Substitutions in a minibinder against an Azospirillum PAS domain-containing protein

The target was a PAS domain-containing protein from Azospirillum.

Target sequence: MVTATIHRQPVSVATDAQSTVCEMWRGSKAELPPSFAGDLAAAGLLRHCSFLSAERDGPLVFRRIADATVRALGTEWARQQLGKPNEDDPHSEYALQISDQYAEAIEGGEPVHNLVVLHGLPSPIVYSHMLIGWTSPEGQKALLSCVSCPSI

Starting binder sequence: RRFSRRFSNLRELARAAFSLFARFVLRRAGDDDDDLERARDKIQIASFFLHFYSEKFLQYVIEVLRRLA

A model of the two together, with the target as the first chain:
Amino acid sequence: MVTATIHRQPVSVATDAQSTVCEMWRGSKAELPPSFAGDLAAAGLLRHCSFLSAERDGPLVFRRIADATVRALGTEWARQQLGKPNEDDPHSEYALQISDQYAEAIEGGEPVHNLVVLHGLPSPIVYSHMLIGWTSPEGQKALLSCVSCPSI
Amino acid sequence: RRFSRRFSNLRELARAAFSLFARFVLRRAGDDDDDLERARDKIQIASFFLHFYSEKFLQYVIEVLRRLA
Repeated sequence: MVTATIHRQPVSVATDAQSTVCEMWRGSKAELPPSFAGDLAAAGLLRHCSFLSAERDGPLVFRRIADATVRALGTEWARQQLGKPNEDDPHSEYALQISDQYAEAIEGGEPVHNLVVLHGLPSPIVYSHMLIGWTSPEGQKALLSCVSCPSI
Repeated sequence: RRFSRRFSNLRELARAAFSLFARFVLRRAGDDDDDLERARDKIQIASFFLHFYSEKFLQYVIEVLRRLA
């Protein structure tokens, strides 16, 4: 059974990619401009990012999964998870732990930086994520996760 | 009443626009893997905005179509 140990980290120890994403978010004044994802792509950062969004009162649903996450969990997993709530992940305990972190980033209005240690996989995986959240005026939610996984 | 119909029509238009946008972007993509990857990225970004903030979705779609023109 896959589980995680989540260690909160200072934003100051994030990777250069994660720090750049935070700076872009701060420069957007908590509003998500239409150009944001294109600017990530131009900076070579889009491949590191997962996007989730929710309609009002709905669950956060994967719209894009970071390249390292696809490599770690597999293309078949990624294909099945796109368009589904994060909570529908067969790894239900891990998914709940991560959903709590997503909620913190959205509700708290500040970046959340974690080191995540995955247990129960054939090979141990250690990754970090920088989480950034938005809420629309109508209560819709968005989450960006910038992932760093050195072990591939 | 009129307000409700306007919001219902906007959602229908946005979803129809997304379907047409996805087909257009994939049709214009070249055969190589980089072109297909960029096309999928655009579709994923459009889906992200569609389900978050419909005005941002339309702005994003217009920006992409303008750049492809």

Every structure described here, and every gain, loss or lack of change in binding, was computed and not measured.

In round 1, carrying the substitution of phenylalanine 49 to arginine, the binder formed a weaker predicted interaction with the target than the starting design did. Phe49, on the binder's second helix, had rested against Leu32 and Pro34 in a target loop. With arginine there, the binder could not be placed reliably. Both loop residues are nonpolar, so a charged side chain was probably a poor replacement for the ring. The starting design remained the current lead.

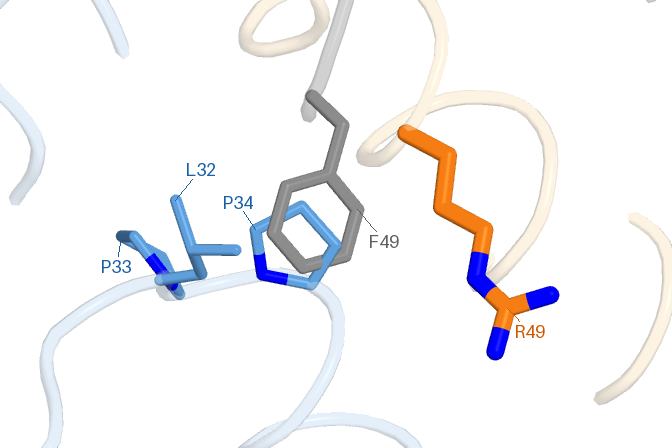
Phenylalanine 49 to arginine beside target Leu32, Pro33 and Pro34, with the old side chain in gray, the new one in orange and the target's residues in blue. Here and below, any dashes link polar atoms that lie close in one sampled model; only those that persist from model to model count as bonds in the text.

Round 2 changed phenylalanine 52 to glutamine, and this form was predicted to perform worse against the target than the current lead. Phe52, at the end of the second helix, had nestled among target Leu32 and the strand residues Trp134, Thr135, Ser136, Gln140, Lys141 and Ala142. The variant had no dependable binding position and was dropped. A flexible, polar amide presumably could not fill this site as a broad ring did.

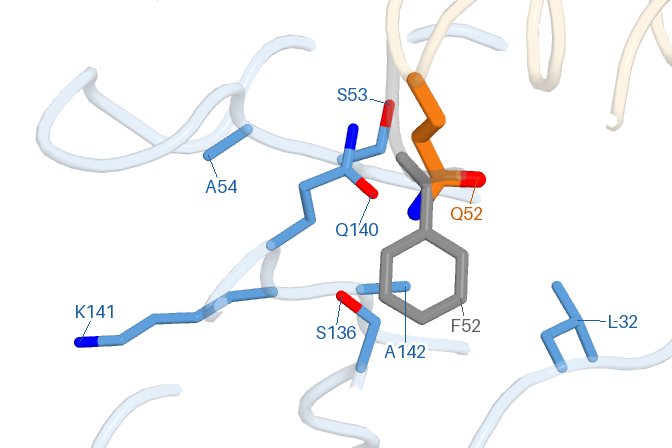
Phenylalanine 52 to glutamine, with target residues including Leu32, Ser136, Gln140, Lys141 and Ala142.

In round 3, due to the substitution of lysine 56 to leucine, the modelled interaction was greatly reinforced. Lys56, on the third helix, had only grazed target Leu32, Pro33 and Pro34. Leucine settled against Leu32 and Pro34, and binder Ile45 also gained a contact with target Leu46. The likely benefit was that a nonpolar side chain now joined Phe49 in covering the hydrophobic loop. This variant became the current lead.

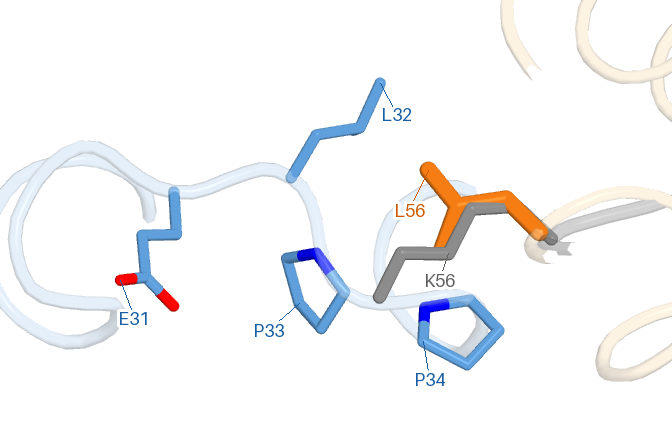
Lysine 56 to leucine beside target Glu31, Leu32, Pro33 and Pro34.

Within the binder, round 4's change of leucine 56 to tyrosine decreased its predicted affinity for the target. Tyrosine hydrogen-bonded to the backbone of target Leu32 and lay against Pro33 and Pro34, but gave up leucine's packing against Leu32. Close nonpolar fit appeared to be worth more here than an added hydrogen bond, and Leu56 stayed.

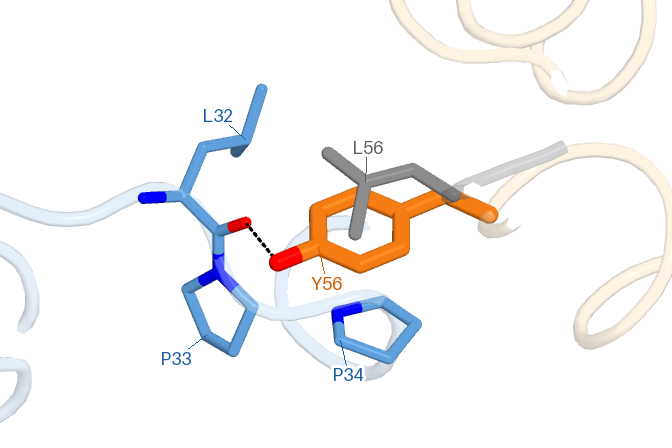
Leucine 56 to tyrosine beside target Leu32, Pro33 and Pro34.

Carrying arginine 15 to isoleucine in round 5, the binder formed a computed interaction that roughly matched that of the current lead. Arg15, on the first helix, had made a salt bridge with target Glu55, whereas isoleucine found no lasting contact. The bridge seemed to add little, perhaps because binder Arg11 also paired with that glutamate. The substitution was not kept.

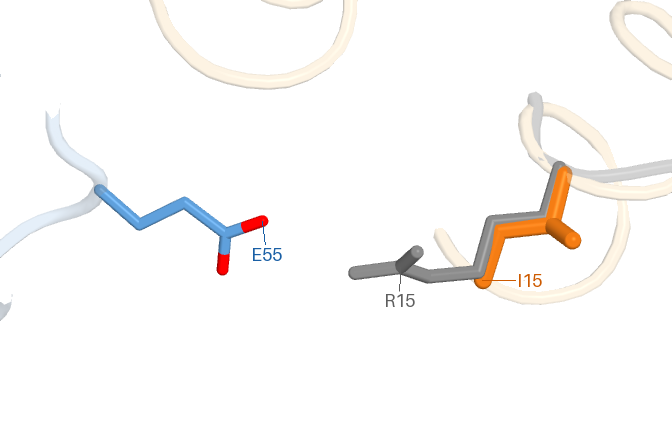
Arginine 15 to isoleucine, shown with target Glu55.

Against the target, the arginine 15 to threonine form of round 6 was predicted to perform on a par with the current lead. It too lost the bridge to target Glu55 and put nothing in its place. Similar results from a small polar residue and a hydrophobic one suggested that this position did not need its charge. The lead retained Arg15.

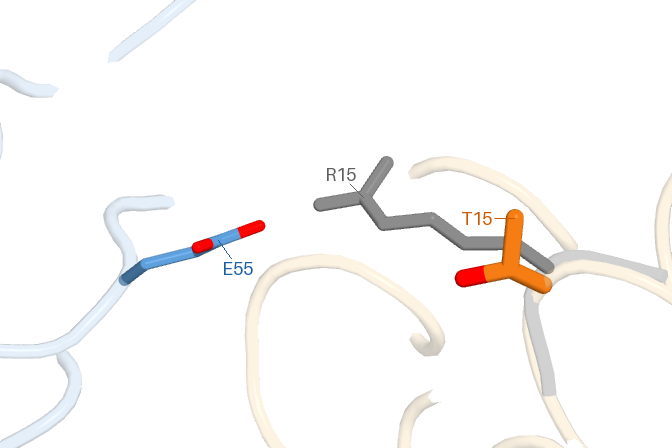
Arginine 15 to threonine, shown with target Glu55.

In round 7, the substitution of phenylalanine 49 to threonine severely undermined the predicted interaction and was discarded. No trustworthy model of the complex emerged. Threonine was probably too short to cover target Leu32 and Pro34 as the ring had, and its branching near the backbone also tends to suit helices poorly.

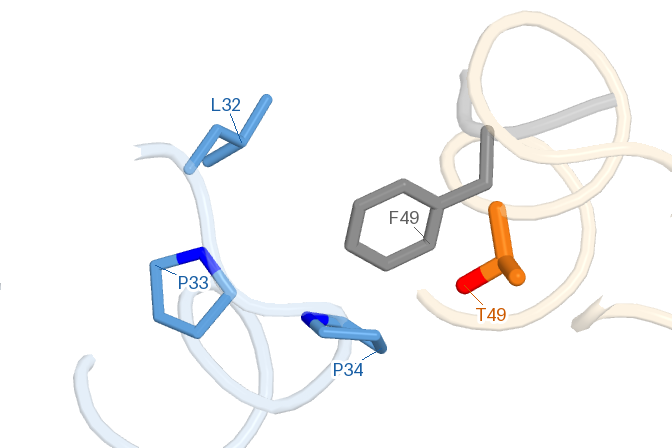
Phenylalanine 49 to threonine beside target Leu32, Pro33 and Pro34.

Round 8's change of phenylalanine 49 to aspartate sharply decreased the binder's expected affinity, and its placement was again uncertain. Burying a carboxylate against target Leu32 and Pro34 would strip it of water without offering a polar partner. Positive, neutral polar and negative replacements had now all fared worse, pointing to a need for hydrophobic bulk. Phe49 stayed.

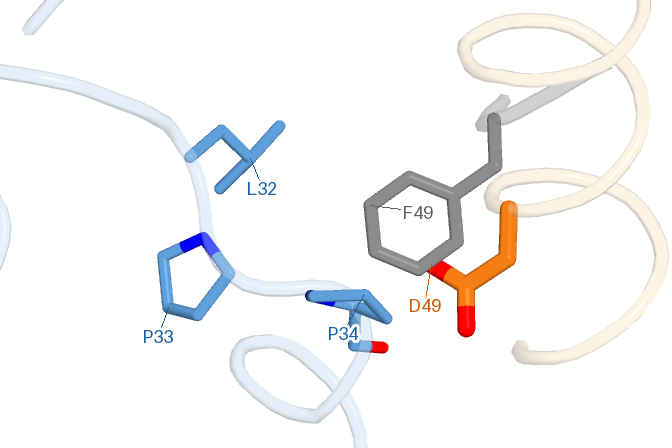
Phenylalanine 49 to aspartate beside target Leu32, Pro33 and Pro34.

Carrying tyrosine 53 to aspartate in round 9, the binder formed a stronger predicted interaction than the current lead. Tyr53, in the loop between the second and third helices, had leaned on target Ser136 and Pro137, while aspartate made no persistent contact. Elsewhere, binder Ile45 lost its contact with target Leu46, and binder Glu37 came near the similarly charged target Asp67. These contacts did not explain the gain, although aspartate often suits short turns and may have helped the loop's shape. The variant, with Asp53 and Leu56, became the current lead.

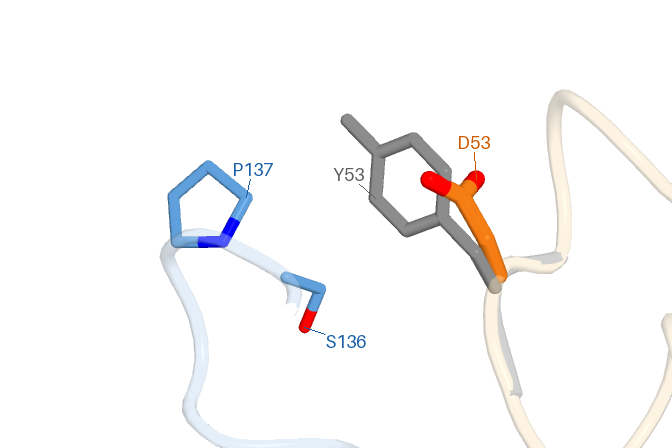
Tyrosine 53 to aspartate beside target Ser136 and Pro137.

Round 10 combined glutamine 44 to aspartate, histidine 51 to glutamine and glutamine 59 to methionine, and this form was predicted to perform far worse than the current lead. On the second helix, Gln44 had lain along target Arg64 and hydrogen-bonded to it, while His51 had hydrogen-bonded to target Glu55 and touched both it and Arg63. Gln59, on the third helix, had met target Pro34. The variant lacked a reliable binding position and was set aside. Disturbing the hydrogen bonds may have mattered, but no single substitution could be blamed.

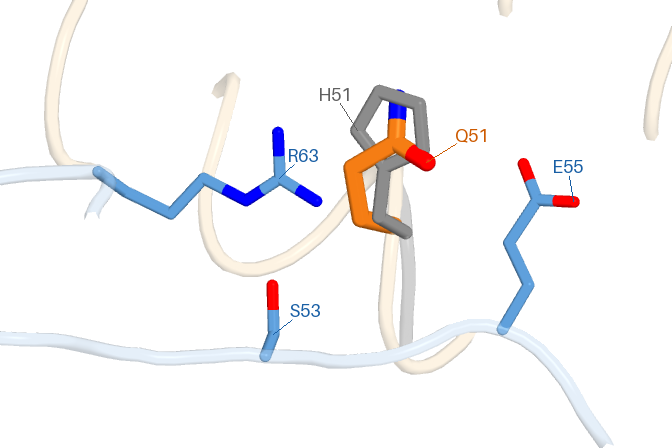
Histidine 51 to glutamine, with target Ser53, Glu55 and Arg63.

In round 11, due to aspartate 41 to tryptophan, glutamine 44 to tyrosine and phenylalanine 52 to tyrosine together, the modelled interaction was badly undermined. Asp41, on the second helix, had touched target Leu46 and formed a salt bridge with target Arg64, which was also Gln44's partner. The new contacts could not be established. Two bulky rings may have spoiled the pairing with Arg64, or the added hydroxyl may have fitted Phe52's site poorly. None of the three was kept.

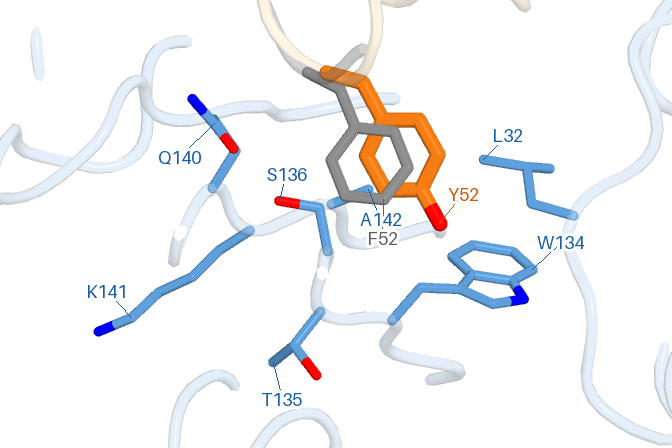
Phenylalanine 52 to tyrosine, with the variant laid onto the earlier design's pose among target residues including Leu32, Trp134, Ser136 and Ala142.

Round 12's changes of serine 4 to arginine, leucine 36 to alanine and glutamate 55 to arginine left the binder's predicted affinity about the same. Position 4, in a loop, and position 36, on the second helix, had no steady hold on the target before or after. The new binder Arg55, on the third helix, made a salt bridge to target Glu138 where the glutamate had had no partner. Exposed salt bridges compete with water, which may be why this one brought no net gain. The current lead was unchanged.

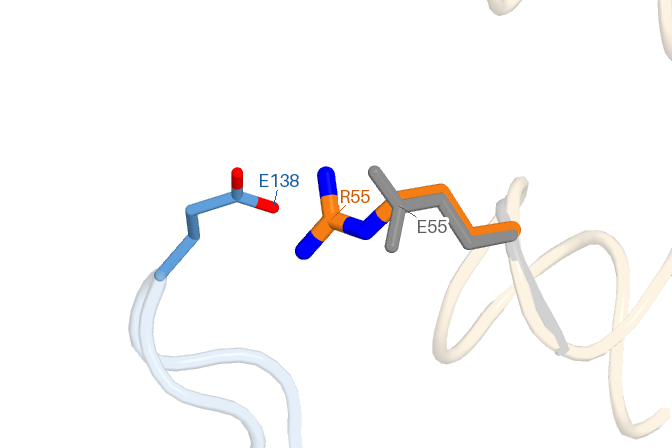
Binder glutamate 55 to arginine, shown with target Glu138.

Carrying asparagine 9 to threonine in round 13, the binder formed a modelled interaction comparable to that of the current lead. Neither side chain at this loop position engaged the target, which was consistent with the neutral result, and Asn9 stayed.

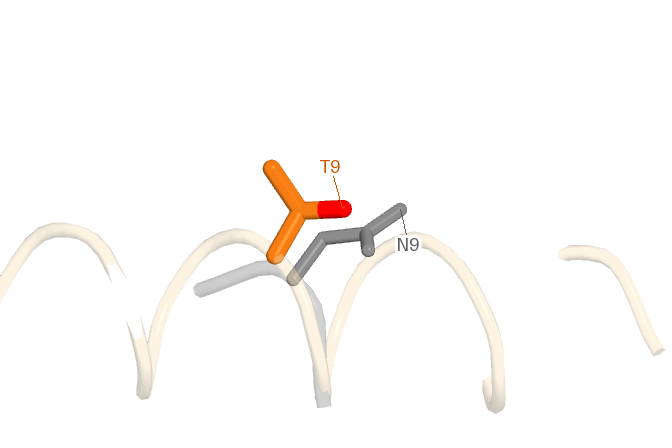
Asparagine 9 to threonine, with no target residue close enough to be drawn.

The leucine 36 to alanine form of round 14 was predicted to perform about as well as the current lead. This isolated one substitution from round 12, and again neither residue made a stable contact with the target. The larger side chain seemed dispensable, but trimming it gave no advantage and the change was not adopted.

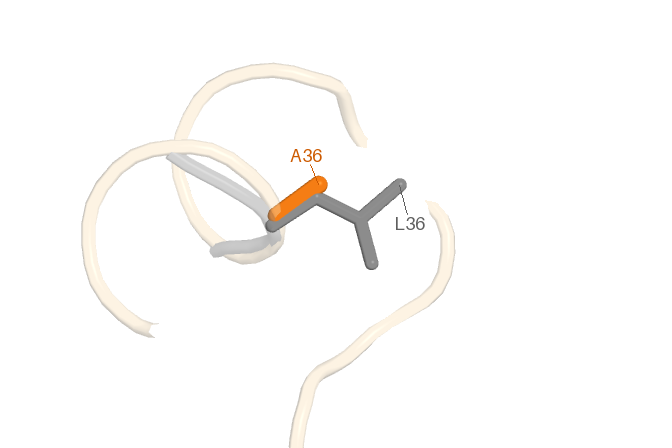
Leucine 36 to alanine, with no target residue near enough to show.

In round 15, due to lysine 42 to tyrosine, glutamate 55 to arginine and glutamate 63 to leucine, the predicted interaction was reinforced. Glu63, on the third helix, had made no lasting contact, but Leu63 rested on target Pro34 and Ser35. Binder positions 42, on the second helix, and 55 had no steady partner before or after, so the salt bridge of round 12 did not recur. The close approach of binder Glu37 to target Asp67 also disappeared. Wider nonpolar coverage around Pro34 was a plausible cause of the gain, though Leu63 was never tested alone. All three substitutions passed into the current lead.

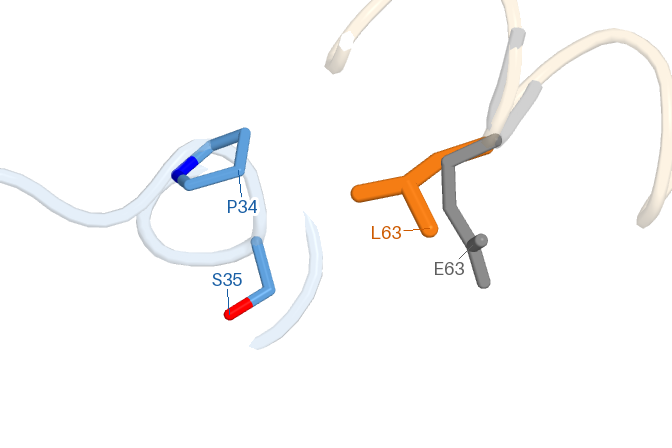
Glutamate 63 to leucine beside target Pro34 and Ser35.

Round 16's change of aspartate 53 to phenylalanine greatly decreased the binder's computed affinity. Asp53 had only brushed target Ser136 and Pro137, yet without it the binder had no well-defined position on the target. Lost contacts could hardly account for that. Since aspartate had now outperformed both tyrosine and phenylalanine, the loop seemed to prefer a small polar residue to a ring, and Asp53 was retained.

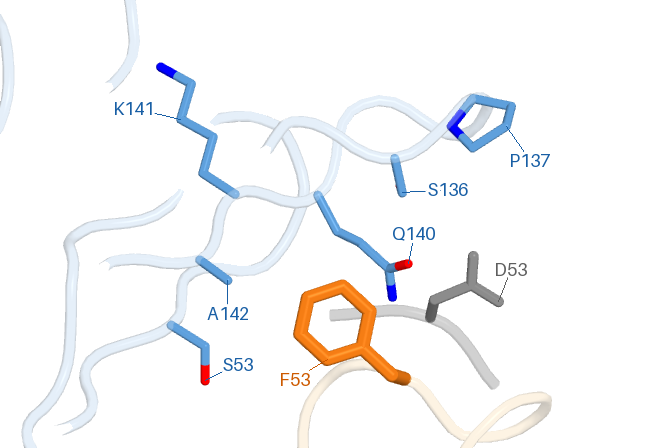
Aspartate 53 to phenylalanine, with target residues including Ser136, Pro137 and Gln140.

Carrying arginine 15 to proline, phenylalanine 48 to isoleucine and phenylalanine 52 to tyrosine in round 17, the binder formed a far weaker predicted interaction than the current lead. Phe48, on the second helix, had sat among target Leu32, Phe51, Leu52, Ser53, Arg63 and Ala142, with a backbone hydrogen bond to Ser53. Phe52 had filled the adjoining site, and Arg15 had paired with target Glu55. The variant could not be positioned with confidence and was dropped. Earlier rounds suggested that the salt bridge was expendable, but proline could have distorted the first helix, and either phenylalanine replacement could have spoiled the fit.

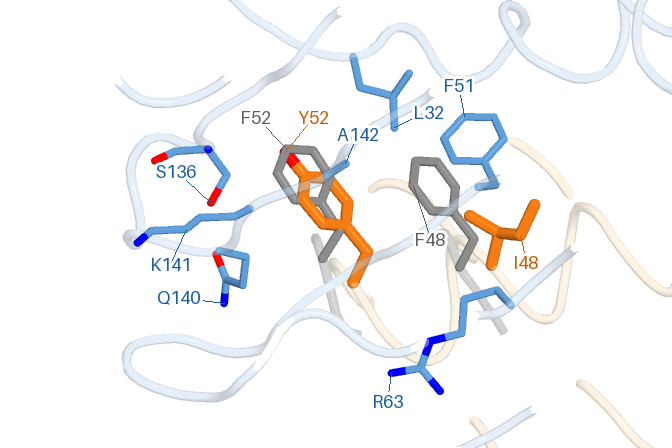
Phenylalanine 52 to tyrosine and phenylalanine 48 to isoleucine, with target residues including Leu32, Phe51, Arg63, Ser136 and Ala142.

Against the target, the isoleucine 62 to valine form of round 18 was predicted to perform level with the current lead. It removed one carbon from a third-helix side chain that had no regular contact with the target in either form. Ile62 stayed.

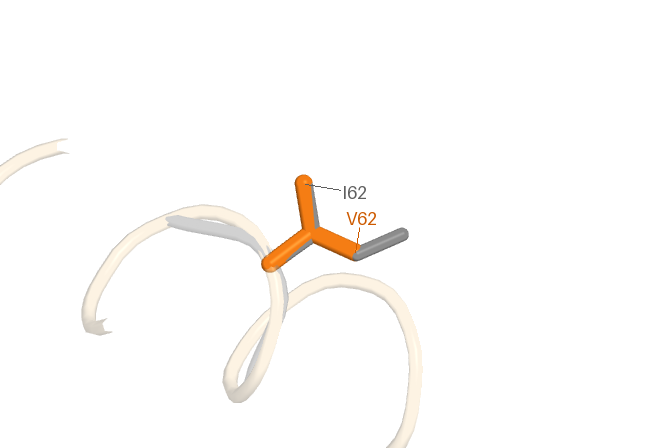
Isoleucine 62 to valine, with no target residue close enough to appear.

In round 19, due to the substitution of phenylalanine 48 to arginine, the modelled interaction was heavily undermined. The ring that had lain between target Leu32, Phe51 and their neighbors was gone, and no reliable arrangement of the complex was found. Arginine probably brought a charge into a largely nonpolar site, close to the already positive target Arg63 and Arg64. The substitution was not kept.

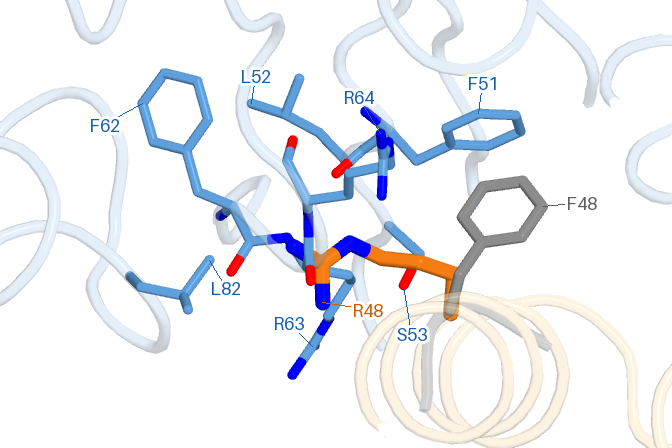
Phenylalanine 48 to arginine, with the variant laid onto the earlier design's pose among target residues including Phe51, Leu52, Ser53, Arg63 and Arg64.

The best design overall came from round 15. It differed from the start by Tyr42, Asp53, Arg55, Leu56 and Leu63, and was predicted to bind far better, with a confidently modelled interface.

Final binder sequence: RRFSRRFSNLRELARAAFSLFARFVLRRAGDDDDDLERARDYIQIASFFLHFDSRLFLQYVILVLRRLA

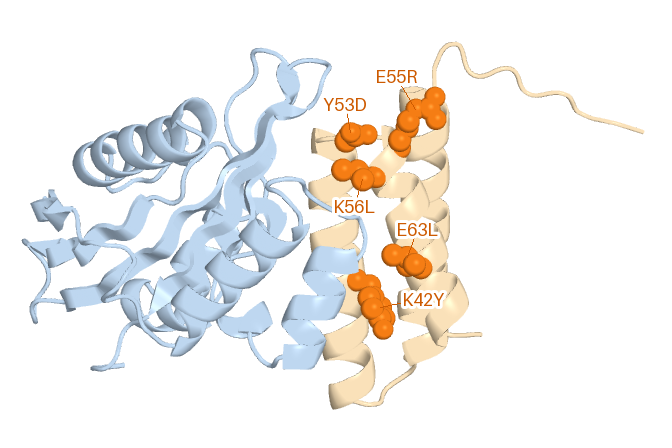
The whole final complex, with the target in pale blue, the binder in pale orange and the side chains that differ from the start as orange spheres.

The predictions favored an interface built on binder Phe48, Phe49 and Phe52, with Phe48 and Phe52 against the target's strands and all three touching target Leu32. They also favored nonpolar cover around target Pro34, where leucine at binder position 56 beat both lysine and tyrosine, and Leu63 belonged to an improving combination. Around this core, the best design kept Asp41 and Gln44 paired with target Arg64, and Arg11 and His51 with target Glu55, although their individual worth was not tested. At binder position 53, aspartate was preferred despite making little contact.

The predictions argued against the polar or charged replacements tried for the three phenylalanines, against aromatic rings at binder position 53 and against tyrosine at 56. They offered little return for the substitutions at binder positions 9, 36 and 62, which had no steady contact with the target, and gave little weight to the salt bridges from binder positions 15 and 55.